User: Which surface does this 64-residue minibinder cover? The target is a Lacibacter outer membrane protein with a beta-barrel domain.

Target: MKAFIISGAFLFMAGSVLAQHSNVHVGLKGGLNISNIASSPNAGFDAKAGFHAGGLAHIHLNKQWAIQPEIMYSGQGAQSNDVKTRLHYVNVPVQLQYMFDRGFRIQTGPQLGMLAAANVQQGDVKTNVKSSFKTAELGWTIGASYVGESGLGVDARYNYGITNINDASSVNLYNRNVQVGVFYVFKHKY

Starting binder: SEEELKALKKQKKEMQKQQAKTMKELKKLEKKYGDKEIKKLVKETAHHFFFQNIQMNIKINQAQ

Structure prediction before any mutation:
């Protein structure tokens, strides 16, 4: 936890320094998750609703390309009957964006996830199961977004977990997460 | 078969019912006594039930 807080503070401070330049703009994002867990062998999990919220830095490389690092709380997991698995991540995607005219962008990039908490709920009983999962996750995101002239925008993305999140030996588990959200970029310029 | 799938789903529900009862009792003990060994037992039991549920789900999915 301390190393994560230090890493988050460093990324925020670096983004603030870069925001002093005309090609860097910071913003906030929040929205909904529809998440699942893929397994090998297949356990047939059902999707679960959640939310995400966090900050971003939008960094223009030129008129067509940008890099957008983000720090995002993300409530993920899956369910099966009355049993819900809740995984609370802090994700750091670093997206490359191609910017079309009038604010449309397509985007893709790696995502580092760090598990902050995990719970399983069965009926009225909620139990901490963080030790059953690996802390670090590597994934990939792909999506699109639109930002208006005011700096307000919408974002849709698919997050594909690459690395196994199960800390035990016999079953591989992978995060899958669809996100839709709204964001605001301060002092936005096209 | 349909009979096998129905039996597995019934077994899963009964298993989860017993798991919930067990976790309730363990949480009561943790709250009442609160010592290190009881906390360890609660954690290890929850871990075991988590993987037990995954294995049952795999069995059910394979029977479909």

Model: Its two helices lie across strands and loops around target Ala43, Ser80, Gln122 to Phe133, and Val171. Every structure and effect on binding here is a computed estimate, not a measurement.

User: Before I order binder edits Lys27 to Gln and Phe51 to Gln, are they predicted to hurt binding?

Model: No, predicted binding improves greatly, making this the current lead. Gln27 hydrogen-bonds to the backbone of target Lys126, which lysine only grazed. Gln51 stays against target Ala168 and replaces packing on Asn166 with a hydrogen bond. Amides may suit these polar partners, though either edit could drive the gain.

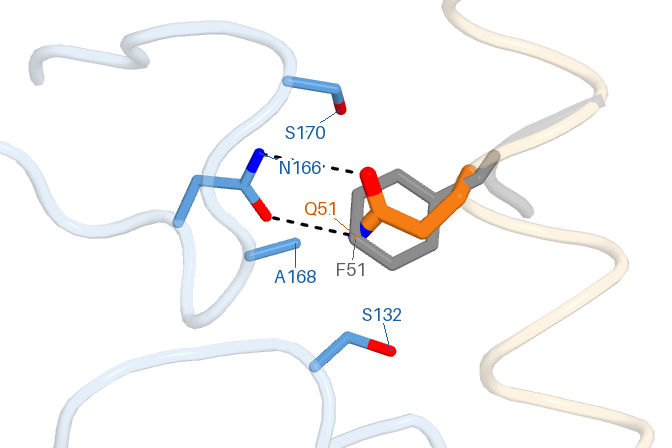
Phe51 to Gln, old side chain gray and new orange, with target Asn166 and Ala168 in blue. Here and below, any dashes link polar atoms that lie close in one sampled model; the discussion ignores those that don't recur across predictions.

User: Is weaker binding predicted for Gln55 to Ile with Ile58 to His?

Model: Yes, far weaker binding is predicted, so the lead stays. Ile58 rests against target Pro41, Ala43 and Val171, a nonpolar patch that may suit histidine poorly. The variant cannot be placed reliably, so its contacts are unknown.

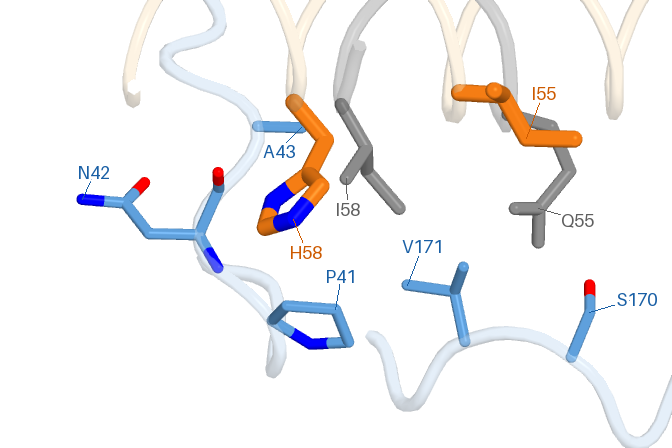
Gln55 to Ile and Ile58 to His, with target Pro41, Ser170 and Val171.

User: Classify Ala20 to Trp with Ile58 to Leu: is it predicted to be affinity-enhancing, reducing or neutral?

Model: Strongly reducing, as modelled, and not kept. Trp20 retains target Val125 and adds hydrogen bonds to Gln122 and Asp124, but Leu58 loses target Val171. Isoleucine's branching may matter, or tryptophan's bulk may shift the binder.

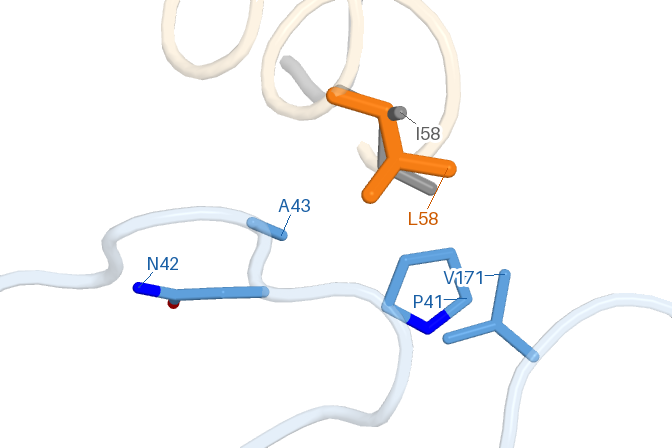
Ile58 to Leu, with target Pro41, Ala43 and Val171.

User: Does Gln27 to Glu with Ile54 to Leu loosen the modelled hold?

Model: No, the predicted hold is about the same, and the lead stands. Glu27 loses the bond to target Lys126, while Leu54 keeps target Val171 and Leu173 and adds Phe45. The two effects may cancel.

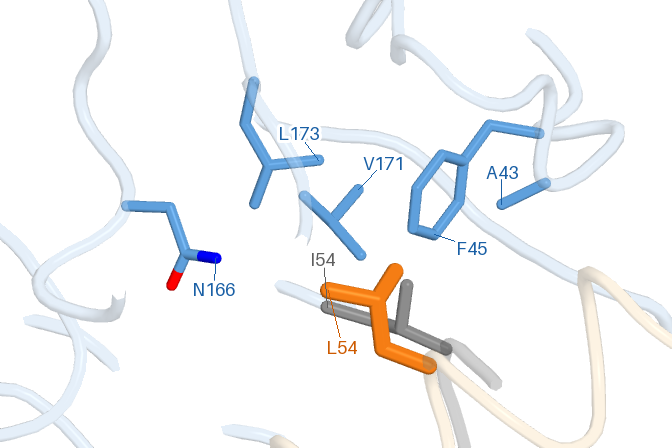
Ile54 to Leu, with target Phe45, Val171 and Leu173.

User: Categorise Ala20 to Phe with Gln51 to Lys.

Model: Affinity-reducing in the prediction, so both are dropped. Phe20 adds packing against target Gln122, but Lys51 loses the hydrogen bond to target Asn166, possibly the greater effect.

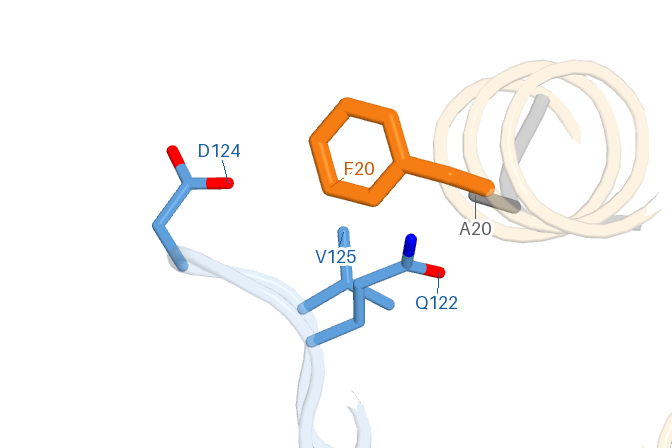
Ala20 to Phe, with target Gln122 and Val125.

User: Before I order Lys17 to Arg with Ile58 to Tyr, is binding expected to suffer?

Model: Yes, it is predicted to suffer badly, and the lead stays. No dependable placement emerges. Lys17 only brushes target Gln122, so the likelier cause is tyrosine crowding the patch Ile58 occupies.

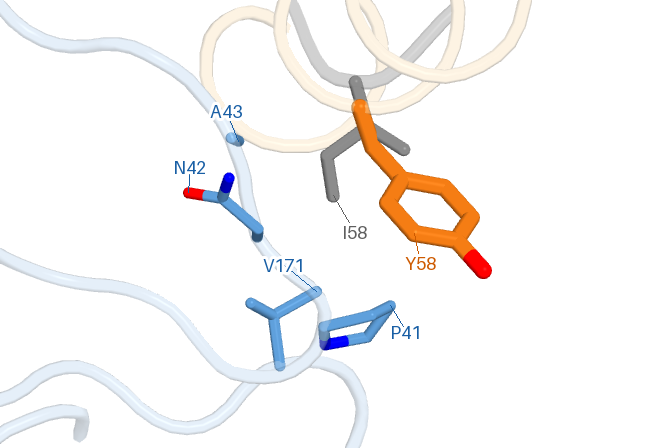
Ile58 to Tyr, with target Pro41, Ala43 and Val171.

User: Would one expect Ala46 to Val with Asn61 to Lys to bind less well?

Model: Yes, weaker binding is expected, so neither carries forward. Val46 packs against target Thr127 and Val129, which alanine hardly reached. Lys61 touches target Asn42 but loses asparagine's hydrogen bond to its backbone, perhaps outweighing the added packing.

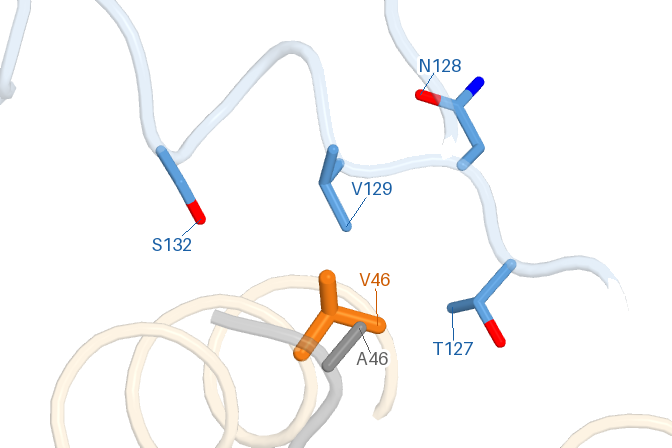
Ala46 to Val, with target Thr127 and Val129.

User: Classify Phe50 to Ile with Ile60 to Val.

Model: Affinity-enhancing, as computed, and now the current lead. Ile50 trades the ring's contacts with target Val120, Ser132, Phe133 and Leu173 for Val129. Position 60 makes no lasting contact either way. Binder Gln16 gains target Asn81 and Val83, and binder Lys24 gains target Val125, so a smaller residue 50 may let the first helix settle.

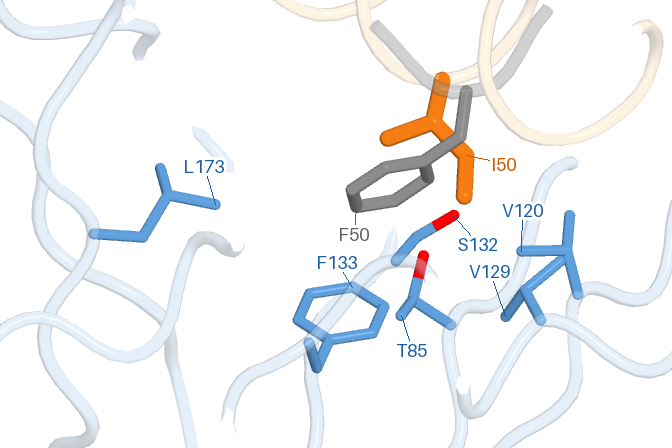
Phe50 to Ile, with target Val120, Val129 and Phe133.

User: Does Lys24 to Arg with Asn57 to Pro reduce the modelled hold?

Model: Yes, the predicted hold drops sharply, and the lead stays. In the lead, Lys24 forms a salt bridge with target Asp124, and Asn57 hydrogen-bonds to target Ser80. Proline lacks that amide and may distort the second helix, but the variant's placement is too uncertain to tell.

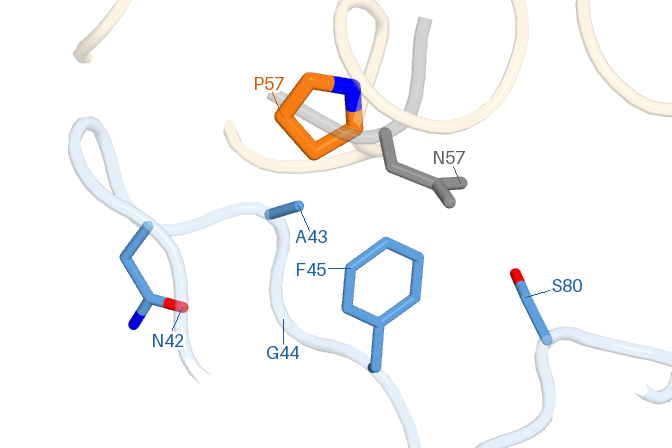
Asn57 to Pro, laid onto the earlier design's pose, with target Ala43 and Ser80.

User: Categorise Gln16 to Pro with Ala20 to Gly.

Model: Roughly neutral for predicted affinity, and not adopted. Pro16 keeps target Val83 but loses the Asn81 bond, Gly20 scarcely reaches target Gln122, and binder Lys24 loses its salt bridge. The contacts do not explain why two poor helix formers are tolerated.

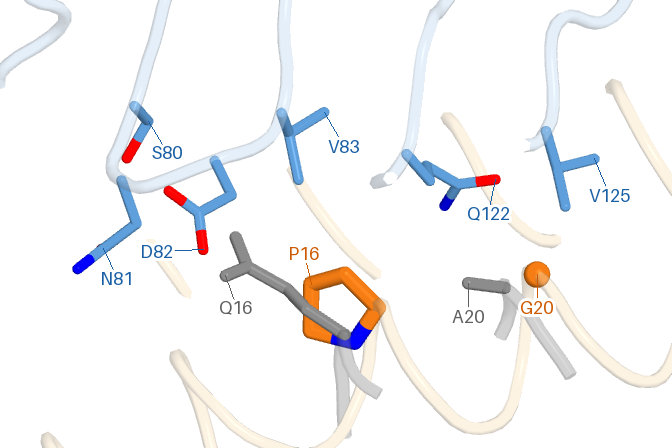
Gln16 to Pro and Ala20 to Gly, with target Asn81, Val83 and Gln122.

User: Before Lys12 to Gln with Gln27 to Lys goes on the order sheet, is it expected to hurt?

Model: No, it helps predicted binding and becomes the current lead. Position 12 switches its hydrogen bond from target Ser80 to Asn81, and binder Lys13 and Gln16 gain contacts there. Lys27 gives up bonds to target Lys126 and Thr127 to lie against Val125. The richer polar network around target Asn81 may outweigh that loss.

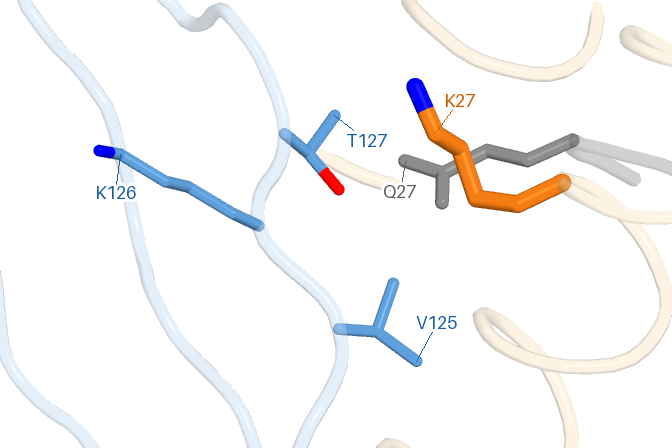
Gln27 to Lys, with target Val125, Lys126 and Thr127.

User: Would weaker binding be expected from Asn57 to His with Ile58 to Arg?

Model: Yes, much weaker binding is predicted, so the lead holds. His57 keeps target Phe45 but loses hydrogen bonds to Ala43 and Ser80, while Arg58 retains only target Val171. Larger side chains seem to fit this loop poorly.

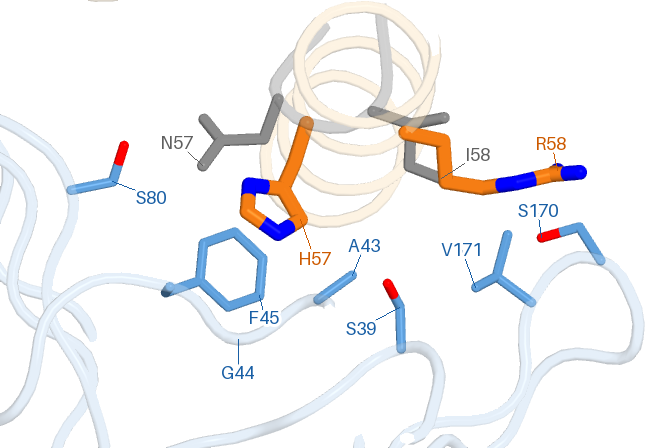
Asn57 to His and Ile58 to Arg, with target Ala43, Phe45 and Val171.

User: Classify Lys13 to Ser with Phe49 to Glu.

Model: Strongly affinity-reducing by prediction, and discarded. Ser13 loses lysine's packing against target Asn81, and binder Gln16 loses its bonds to target Ser80 and Asn81. Phe49 hardly meets the target and Glu49 has no stable contact, so any effect there is probably indirect.

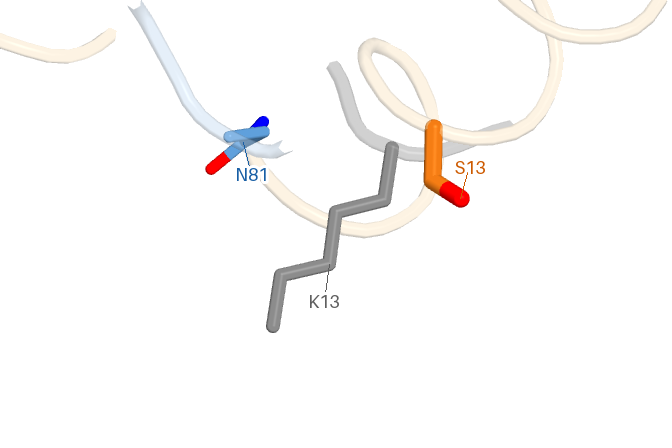
Lys13 to Ser, with target Asn81.

User: Does Ala20 to Lys with Lys27 to Gln weaken the predicted hold?

Model: No, the modelled hold becomes firmer, and this round supplies the current lead. Lys20's longer chain spans target Gln122 and Val125, where alanine met only Gln122. Gln27 restores hydrogen bonds to target Lys126 and Thr127. Both may contribute.

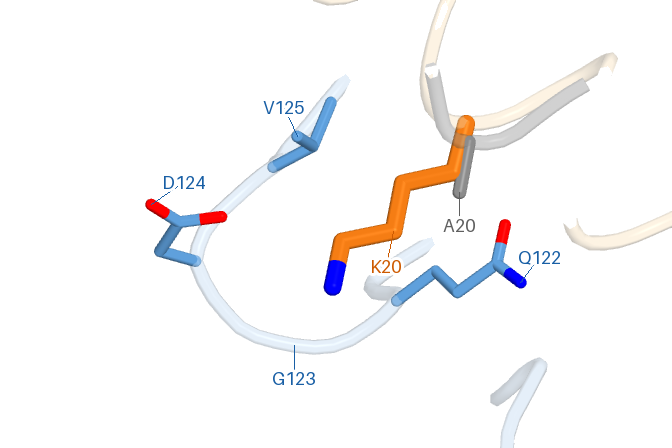
Ala20 to Lys, with target Gln122 and Val125.

User: Categorise binder Lys43 to Arg with Ile50 to Val.

Model: About neutral, as predicted, leaving the lead unchanged. Arg43 settles against target Ser131, which lysine skimmed. Val50 keeps target Val129 and exchanges Val120 for Ser132, suggesting that a similar branched side chain can serve.

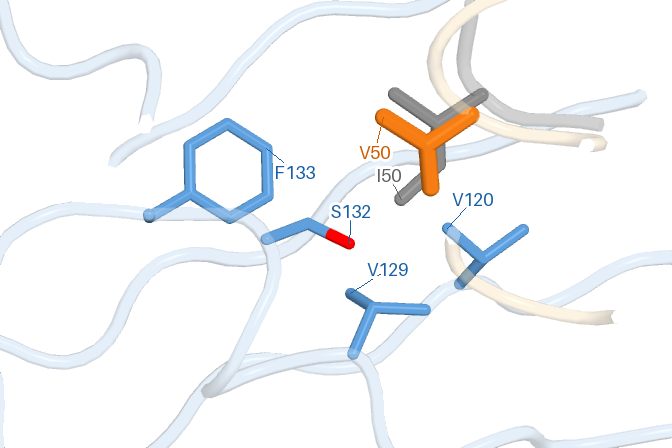
Ile50 to Val, with target Val120, Val129 and Ser132.

User: Before I order Gln27 to Ser with Gln51 to Tyr, is binding expected to suffer?

Model: Yes, predicted binding falls steeply, so neither is kept. Ser27 appears too short to bond with target Lys126 and Thr127. Tyr51 replaces glutamine's hydrogen bond, now to target Ser170, with packing on Ser169. Both helices lose polar anchors.

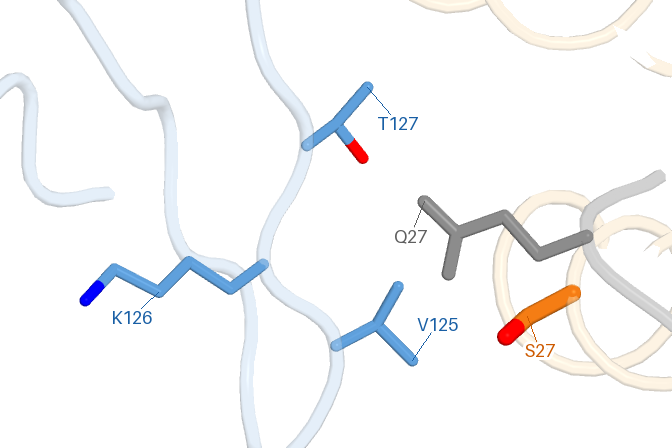
Gln27 to Ser, with target Val125, Lys126 and Thr127.

User: Would one expect Gln16 to Thr with Ile50 to Met to bind less well?

Model: Yes, weaker binding is expected, and the lead stays. The shorter Thr16 keeps target Val83 but loses the bonds to Ser80 and Asn81, a plausible cause. Met50 leaves target Val120 for Ser132 and Phe133 while retaining Val129.

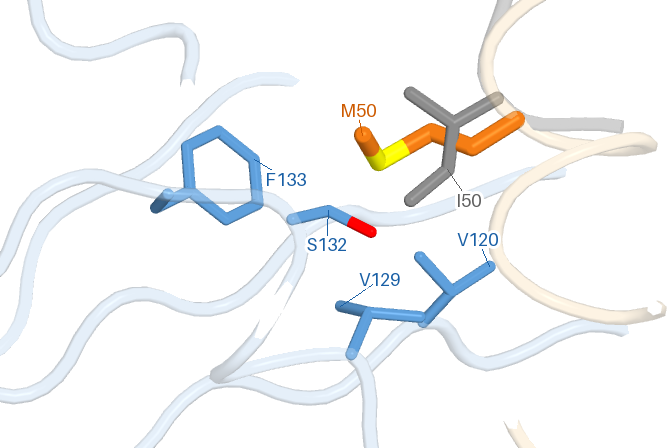
Ile50 to Met, with target Val129, Ser132 and Phe133.

User: Which design is best overall?

Model: The current lead, predicted to bind far better than the start. It carries Lys12 to Gln, Ala20 to Lys, Lys27 to Gln, Phe50 to Ile, Phe51 to Gln and Ile60 to Val.

Final binder: SEEELKALKKQQKEMQKQQKKTMKELQKLEKKYGDKEIKKLVKETAHHFIQQNIQMNIKVNQAQ

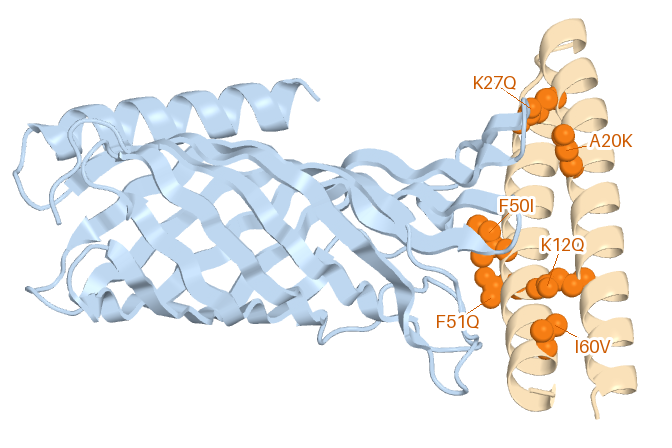
The final complex, target pale blue and binder pale orange, with side chains changed from the start as orange spheres.

User: What does this target want from a binder?

Model: Edits come in pairs, so individual preferences are inferred. On the first helix, the predictions favor long polar side chains: Gln12, Lys13 and Gln16 at target Ser80 and Asn81, and Lys20, Lys24 and Gln27 along target Gln122 to Thr127.

On the second, they favor branched nonpolar residues at 50, 54 and 58, facing target Val129, Leu173 and the Pro41, Ala43 and Val171 patch respectively. Amides at binder 51, 57 and 61 supply hydrogen bonds.

They disfavor replacing binder Ile58 or Asn57, since every such variant fares far worse. Aromatics at binder 20 or 51, and Ser13 paired with Glu49, also look best avoided.